# Which binder side chains suit the Tyr247–Phe249 face of a McjB-like protein?

The target is the C-terminal domain-containing protein annotated as microcin J25-processing protein McjB, from Cyanophyceae. McjB-type proteins help mature lasso peptides by cutting the leader off the precursor.

Target sequence: MMQVIDKDSLPKVLMSNKVTKYSLNQDVYLFFQDEVAQLLDFRHGQFYGLDSIGTLMVSSVLEQGEAETVKSIAQSFGVTEKQISVDLVQLLQNLEQKKLIIAHNKENNFFFQLINNQKTKAVKIGESTFIWVCKKISVTTHQSLNKSQTPSRQTIELLLTLSWISFRLLGWSRTISLWQNWHQHSEENETSDHQEVIKEVDQVVREAAAWKLFLPMVCKERALVGYHILRTFYGLPANLIVGIDHYPFQIHAWVECNDMIVTDDPEHCEPFIPVIRHS

The site combines a strand edge (Gln46 to Leu50), a helix patch (Leu91, Asn94, Leu95, Lys98) and a mostly greasy stretch around Tyr247, Pro248 and Phe249, with Asp245 supplying negative charge nearby. The binder is a 69-residue minibinder.

Starting binder: MKLKPKKSKKERRKFYRKYRKEFDKFIKENPPEDGILEYSPDGLYEYMKEYGMPKKILKEFEENYVEVE

The two are predicted to dock like this:
């Protein structure tokens, strides 16, 4: 009759009662193409496809959990709940093995939570310090801007360095959220030459990224910085785009602003199917 | 079991574009047994061999990659 020691976190305890609930892992995205789900894993630069029944199973599990998914699908297809349960359990195990999905029935994992908290204390302090530094730099660079002035090469190199560190330290989703929270863009009513500003940002960001000798800058750092500059320095409606190319198995990031491709050549972006848009 | 690129990125992209419809059809018609298809050269190659992708396409695929231990 031994009960697991737990905190009085009623919402968390209630969510992990007897019903297993699932969410996508950090930096894993679900998207649909031709009514079939795919999973994009930013941690490993990989993506996966599901078939039609797997799409229904995963979509339903994420929304309502394992038990209700079994009932719903069995009723819809006129098959036994046991048959669906076996297939669902197998699929969820495969997704967990690939670290694409997380089960939330950890009420009984008090020991695991204790170990995890201790192992990540130094990491959490480093993340908080980095976030604080980024906020300070964002305020300082914003306050020093003139509405017509392109950021200095040194500022762009700093932003590229911060983007590289941010993606490595925080991952995709937390990096995007952090940098979006810095959009204290001036409302620049530049009626002339938005195209010239966009072209200049494209050129300067790409040149600065190519100069870095010790940090391998790739498409995501360029895209994030170009996105940030256009929104923060110029108040332009830049969108950060992530696209996939099933063949040859690539994930790519770029910026679109006023129907122009930024931070990359349009020819390089053309084969990619846009699946994520950050506004 | 692991594949490394043998040809350039442009040449590999040209190959995949040449057979894009065949790849899409093959994957649609042959859903994986574990319900998850990994979009990678390794995953796709093993899958094509198991389910009988046309030999011409397999040979051209093998020209673009080299097997590493």
């Amino acid at each position: 009759m031994m009960q697991v020691i737990d905190k009085d976190s009623l919402p968390k305890v209630l969510m992990s009662n007897k019903v297993t609930k699932y969410s996508l892992n950090q930096d894993v995205y679900l998207f649909f193409q031709d009514e079939v789900a795919q999973l994009l894993d930013f941690r490993h630069g990989q993506f996966y496809g599901l078939d039609s029944i797997g799409t229904l199973m995963v979509s339903s599990v994420l929304e309502q959990g394992e038990a209700e998914t079994v009932k719903s699908i069995a009723q819809s297809f006129g098959v036994t709940e046991k048959q669906i349960s076996v297939d669902l359990v197998q699929l969820l195990q495969n997704l967990e093995q690939k670290k694409l999905i997380i089960a939330h029935n950890k009420e009984n994992n008090f020991f695991f939570q204790l170990i995890n908290n201790q192992k990540t204390k130094a990491v959490k302090i480093g993340e908080s310090t980095f976030i604080w530094v980024c906020k300070k730099i964002s305020v300082t660079t914003h306050q020093s801007l003139n509405k017509s002035q392109t950021p200095s090469r040194q500022t762009i190199e700093l932003l590229l360095t911060l983007s590289w560190i941010s993606f490595r330290l925080l991952g995709w989703s937390r990096t995007i959220s952090l940098w979006q929270n810095w959009h204290q863009h001036s409302e620049e009513n530049e009626t002339s030459d938005h195209q010239e500003v966009i072209k200049e940002v494209d050129q300067v960001v790409r040149e600065a990224a190519a100069w870095k000798l010790f940090l391998p800058m790739v498409c995501k750092e360029r895209a994030l910085v170009g996105y940030h500059i256009l929104r923060t320095f110029y108040g332009l409606p830049a969108n950060l785009i992530v696209g996939i190319d099933h063949y040859p198995f690539q994930i790519h990031a770029w910026v679109e602003c006023n129907d122009m491709i930024v931070t990359d050549d349009p020819e390089h972006c053309e084969p990619f199917i846009p699946v994520i848009r950050h506004s | 079991m692991k594949l490394k690129p043998k040809k350039s990125k442009k040449e590999r992209r040209k190959f995949y574009r040449k057979y894009r419809k065949e790849f899409d059809k093959f994957i649609k018609e042959n859903p994986p047994e574990d319900g998850i298809l990994e979009y990678s050269p390794d995953g796709l190659y093993e899958y094509m061999k198991e389910y009988g992708m046309p030999k011409k396409i397999l040979k051209e695929f093998e020209e673009n990659y080299v097997e590493v231990e």

Structures and outcomes alike are computed by a prediction model; nothing here is a lab measurement. Each round's swaps are made on the running best, which changes only when a round improves on it.

## Round 1: histidine in place of Tyr39

Tyr39 sits in a binder loop beside the target's strand edge. This swap is expected to hurt, so the starting design stays the running best. Tyr39 touches target Phe47, Tyr48, His246 and Phe249; His39 keeps only the two phenylalanines, though it retains the backbone pairing with Phe47 and adds one with Phe249. The smaller, more polar ring probably covers this surface less well.

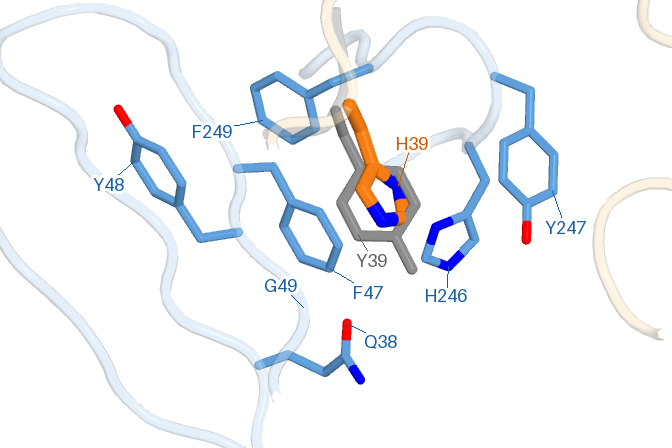
Histidine (orange) in place of the binder's Tyr39 (gray), with target residues including Phe47, Tyr48, His246 and Phe249 in blue. Only one of the repeated predictions is pictured each time, with dashes for its possible hydrogen bonds; some don't hold up in repeat predictions, and the text doesn't count them.

## Round 2: alanine in place of Ser40

Ser40 is the next loop residue, with only a light contact to target Phe249. Predicted binding is reduced, and the swap is dropped. Ala40 grazes Gln46 instead, while binder residues Tyr16, Tyr39 and Pro41 all lose contact with Phe249. Losing the serine hydroxyl may matter, but the contacts don't show how so small a change spreads that far.

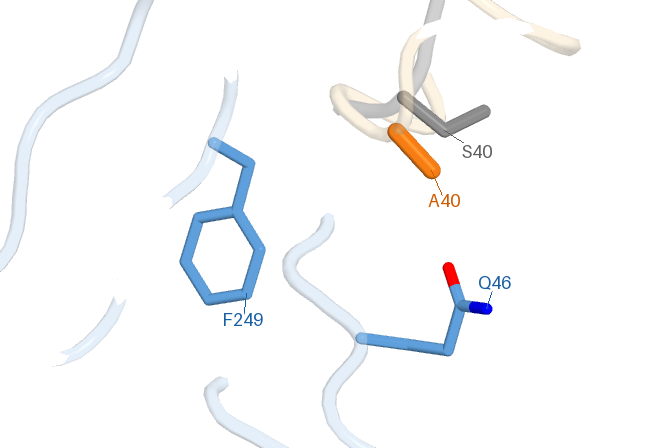
Alanine in place of Ser40, with target Gln46 and Phe249.

## Round 3: glutamate in place of Arg13, glycine in place of Arg20, leucine in place of Ser40

Arg13 and Arg20 lie on the binder's first helix. Together the three swaps are predicted to be strongly deleterious, and the running best stands. Arg13 starts with a salt bridge to target Asp245, a hydrogen bond to Gln250 and contacts with Pro248 and Pro271; Arg20 lightly touches Tyr247. Afterwards the model no longer places the binder reliably. Glutamate would put negative charge near Asp245, a likely contributor, but the round can't separate the three.

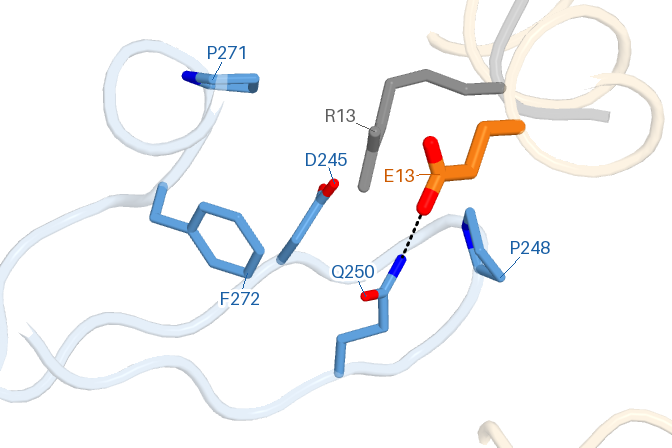
Glutamate in place of Arg13, near target residues including Asp245, Pro248 and Gln250.

## Round 4: histidine in place of Ser40, leucine in place of Tyr65

Tyr65, on the binder's last strand, begins with a marginal contact to target Phe249. The pair is predicted to impair binding and isn't carried forward. His40 now rests against Gln46, but Leu65 has no steady contact, and Tyr16, Pro41 and Leu44 all come away from Phe249. The new contact seems not to repay that loss; which swap causes it is unresolved.

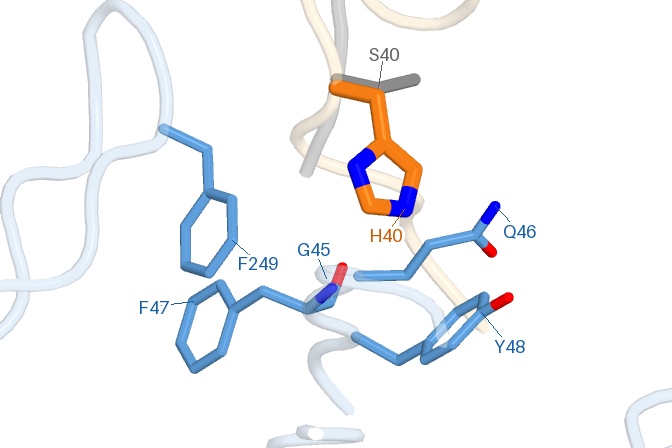
Histidine in place of Ser40, with target residues including Gln46 and Phe249.

## Round 5: phenylalanine in place of Tyr16, serine in place of Pro54

Tyr16 is on the first helix, against target Tyr247, Pro248 and Phe249; Pro54 is in a loop away from the target. These swaps are predicted to be beneficial, and both enter the running best. Phe16 keeps all three contacts, Arg13 now touches Gln250, and Arg20's side chain bonds to Tyr247's backbone. A purely nonpolar ring plausibly suits this greasy patch, though Ser54 came along too and touches nothing steadily.

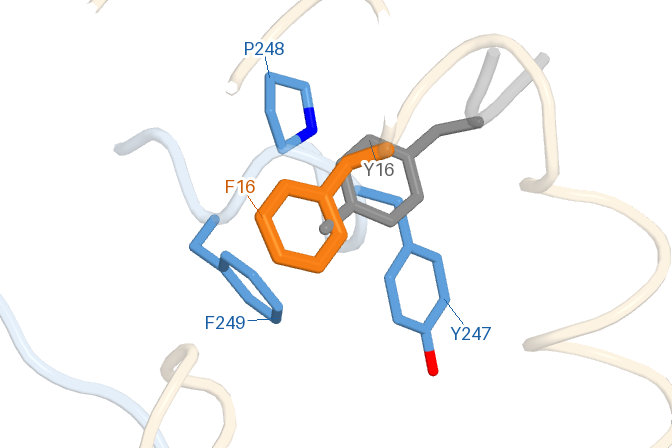
Phenylalanine in place of Tyr16, against target Tyr247, Pro248 and Phe249.

## Round 6: leucine in place of Ile36

Ile36 is on a binder strand facing the target's helix patch. Predicted binding is essentially unchanged, so isoleucine stays. Both side chains touch Tyr48, Leu95 and Lys98; leucine gives up Asn94 and picks up Leu50 and Leu91. The two are similar in size and greasiness, which probably explains the tie.

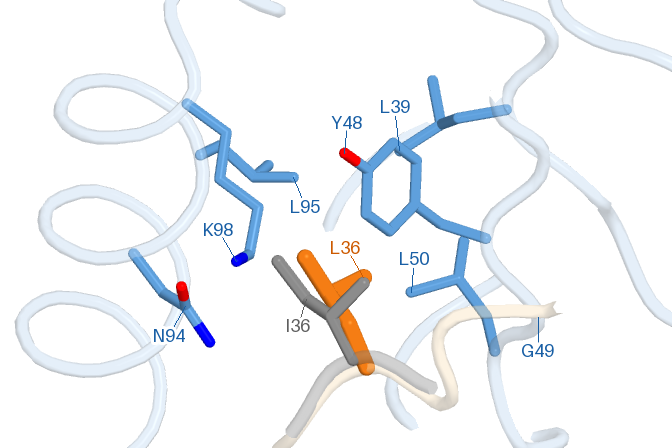
Leucine in place of Ile36, with target residues including Tyr48, Leu50, Asn94 and Leu95.

## Round 7: tyrosine in place of Phe16, methionine in place of Phe23, asparagine in place of Tyr39

This trio is predicted to be harmful, by a wide margin, and is set aside. Tyr16 holds the same three contacts as Phe16. Met23 is left with a faint touch on target Tyr247, where Phe23 had a firmer one. Asn39 gains a hydrogen bond to Gln38 but loses Tyr48, His246 and Tyr247. Small, polar asparagine is probably a poor stand-in for a broad aromatic ring, though the blame can't be divided.

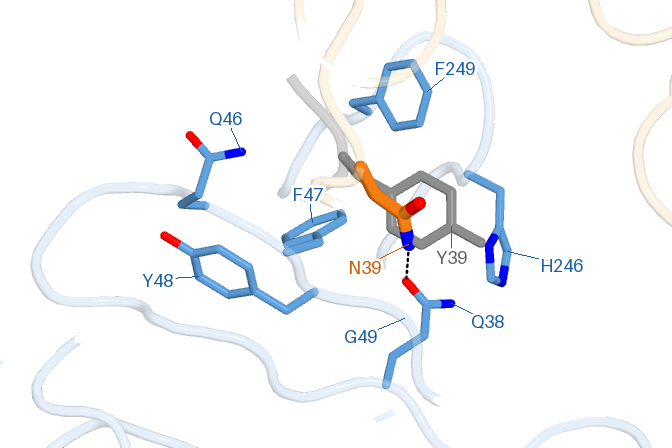
Asparagine in place of Tyr39, with target residues including Gln38, Phe47 and Phe249.

## Round 8: tyrosine in place of Lys9

Lys9, near the start of the first helix, has no steady target contact. Swapping it alone is expected to help, and Tyr9 joins the running best. It hydrogen-bonds to Asp245 and touches Pro248, Gln250 and Phe272. Arg12 also gains bonds to Gln250 and to Pro248's backbone, while Arg20 loses its links to Asp245 and Tyr247. An aromatic ring with a polar hydroxyl seems well matched to this mixed surface.

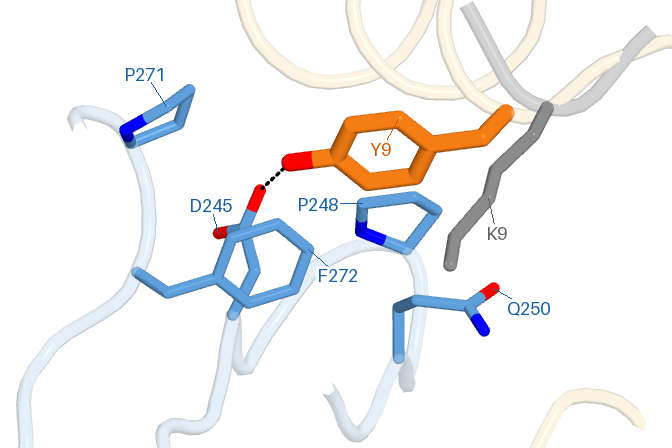
Tyrosine in place of Lys9, the old binder laid onto the new pose, with target residues including Asp245, Pro248 and Phe272.

## Round 9: tryptophan in place of Tyr9, aspartate in place of Phe16, phenylalanine in place of Arg17

The combination is predicted to be highly deleterious, leaving the running best alone. Trp9 leaves Tyr9's contacts for Glu267 and His268. Asp16 loses Phe249, and Phe17 gives up Arg17's salt bridge to Asp245, touching Pro271 instead. A charged residue in a greasy patch and a lost charge pair are both plausible costs, but nothing here isolates either.

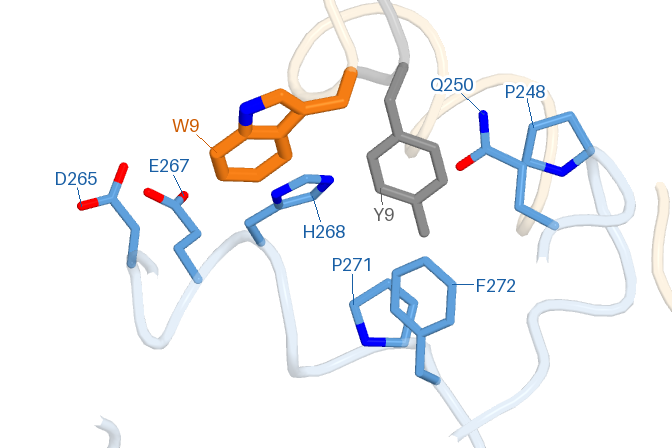
Tryptophan in place of Tyr9, with target residues including Pro248, Glu267 and His268.

## Round 10: tyrosine in place of Phe16, lysine in place of Gly35

Gly35 is a loop residue lightly touching target Gly49, Leu50 and Asp51. This pair is expected to hurt badly and goes no further. Tyr16 again matches Phe16's contacts, and Lys35 even gains some, with Asp51, Ile53, Gly54 and Met57. Elsewhere, Tyr9 loses Asp245 and Phe272. More contact at one spot evidently doesn't guarantee a better prediction, and the contacts don't settle which swap is at fault.

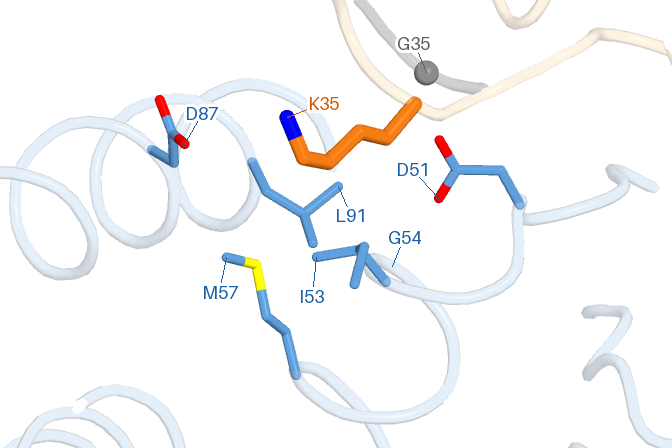
Lysine in place of Gly35, with target residues including Asp51, Ile53 and Met57.

## Round 11: serine in place of Asp34, arginine in place of Tyr39, asparagine in place of Tyr65

Predicted binding is greatly reduced, and all three are discarded. Ser34 still touches Asn94. Arg39 bonds to Gln38 but loses His246 and Tyr247, and Asn65 loses its light contacts with Pro248 and Phe249. Arg12's bonds to Gln250 and Pro248 vanish as well. Replacing an aromatic ring with a charged chain probably hurts at position 39, but its share is unknown.

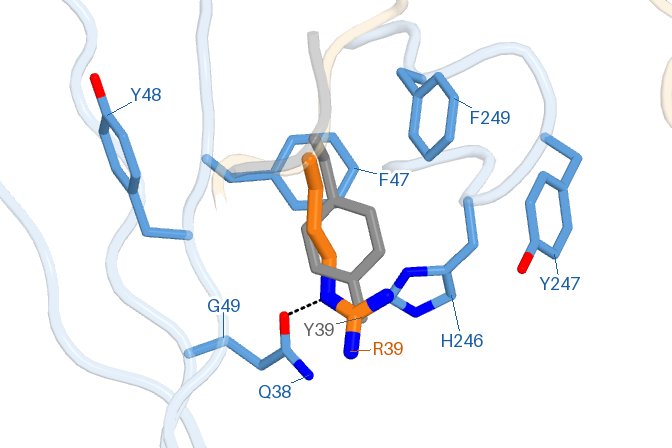
Arginine in place of Tyr39, with target residues including Gln38, Tyr48 and His246.

## Round 12: isoleucine in place of Leu37, asparagine in place of Tyr39

Once more the prediction is much worse, so neither swap is kept. Ile37 preserves the backbone pairing with target Gly49. Asn39 bonds to Gln38 but drops Tyr48 and Tyr247, and Arg12's bonds disappear again. The lost aromatic surface is the likelier problem, though Ile37 isn't cleared.

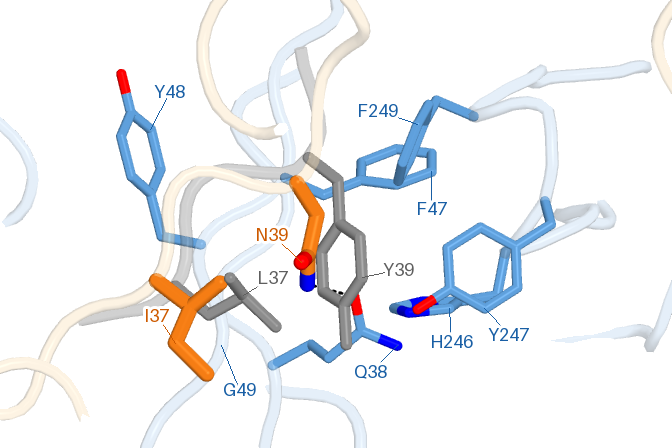
Asparagine in place of Tyr39 and isoleucine in place of Leu37, with target residues including Gln38, Phe47 and Gly49.

## Round 13: threonine in place of Ser40, valine in place of Gly43, histidine in place of Asn64

Gly43 and Asn64 both sit on binder helices without steady target contact. The set is predicted to improve binding, and all three swaps are carried forward. Thr40 makes a firmer contact with Gln46, while Asp34 loses Asn94. Val43 and His64 still touch nothing steadily, so the contacts don't say where the gain arises.

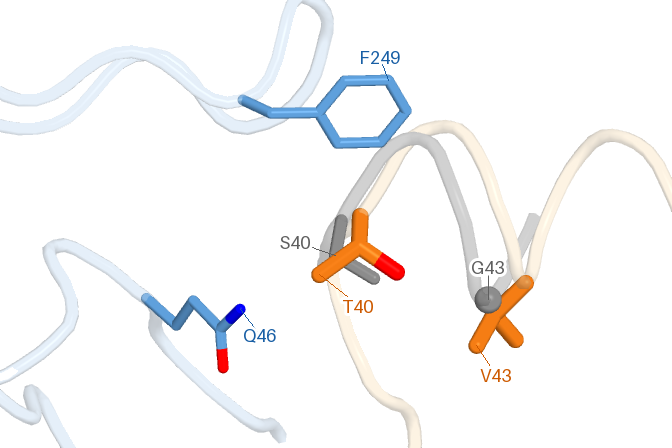
Threonine in place of Ser40 and valine in place of Gly43, with target Gln46 and Phe249.

## Round 14: serine in place of Thr40

Reverting this one position is predicted to be neutral, and threonine stays. Ser40 only grazes Gln46 and Phe249, while Asp34 regains Asn94. Both side chains carry a hydroxyl, which may be why they are interchangeable. Round 13's gain therefore may not depend on threonine.

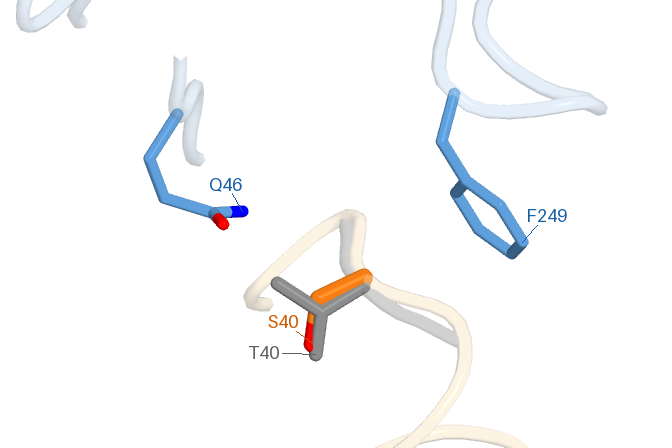
Serine in place of Thr40, with target Gln46 and Phe249.

## The overall best

The best design is the one from round 13, predicted to be far better than the start. It carries Tyr9, Phe16, Thr40, Val43, Ser54 and His64.

Final binder: MKLKPKKSYKERRKFFRKYRKEFDKFIKENPPEDGILEYTPDVLYEYMKEYGMSKKILKEFEEHYVEVE

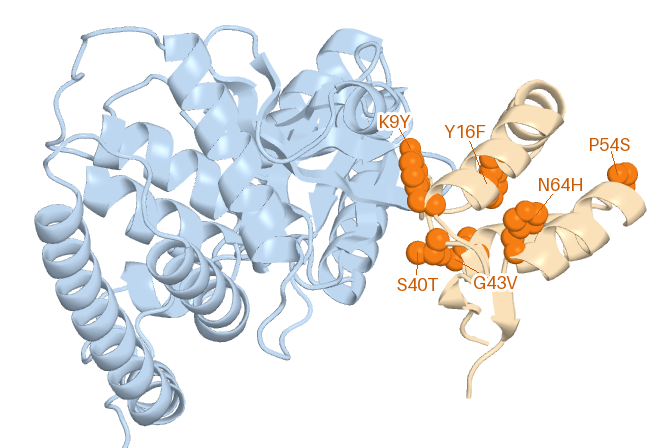
The whole final complex, target pale blue and binder pale orange, with side chains that differ from the start as orange spheres.

## What this target wants from a binder

The predictions favor an aromatic-rich first helix with positive charge beside it. Tyrosine at 9 has the clearest support, since it helps on its own. At 16, phenylalanine is favored over tyrosine, but every comparison includes other swaps. Arginines at 12, 13 and 17 suit the area around Asp245, Pro248 and Gln250; avoid glutamate at 13, with the caveat that it was tested only in company.

Keep tyrosine at 39, where it spans Phe47, Tyr48, His246, Tyr247 and Phe249. Histidine alone is predicted to hurt, and asparagine and arginine appear only in losing combinations. Position 36 needs a mid-sized greasy side chain, and isoleucine or leucine will do. At 40, a small hydroxyl residue is the safe choice: serine and threonine look equivalent, and alanine looks worse.

Finally, treat the changes at 43, 54 and 64 as passengers of unknown value: they sit in winning sets, but have no steady contact and were never tested alone.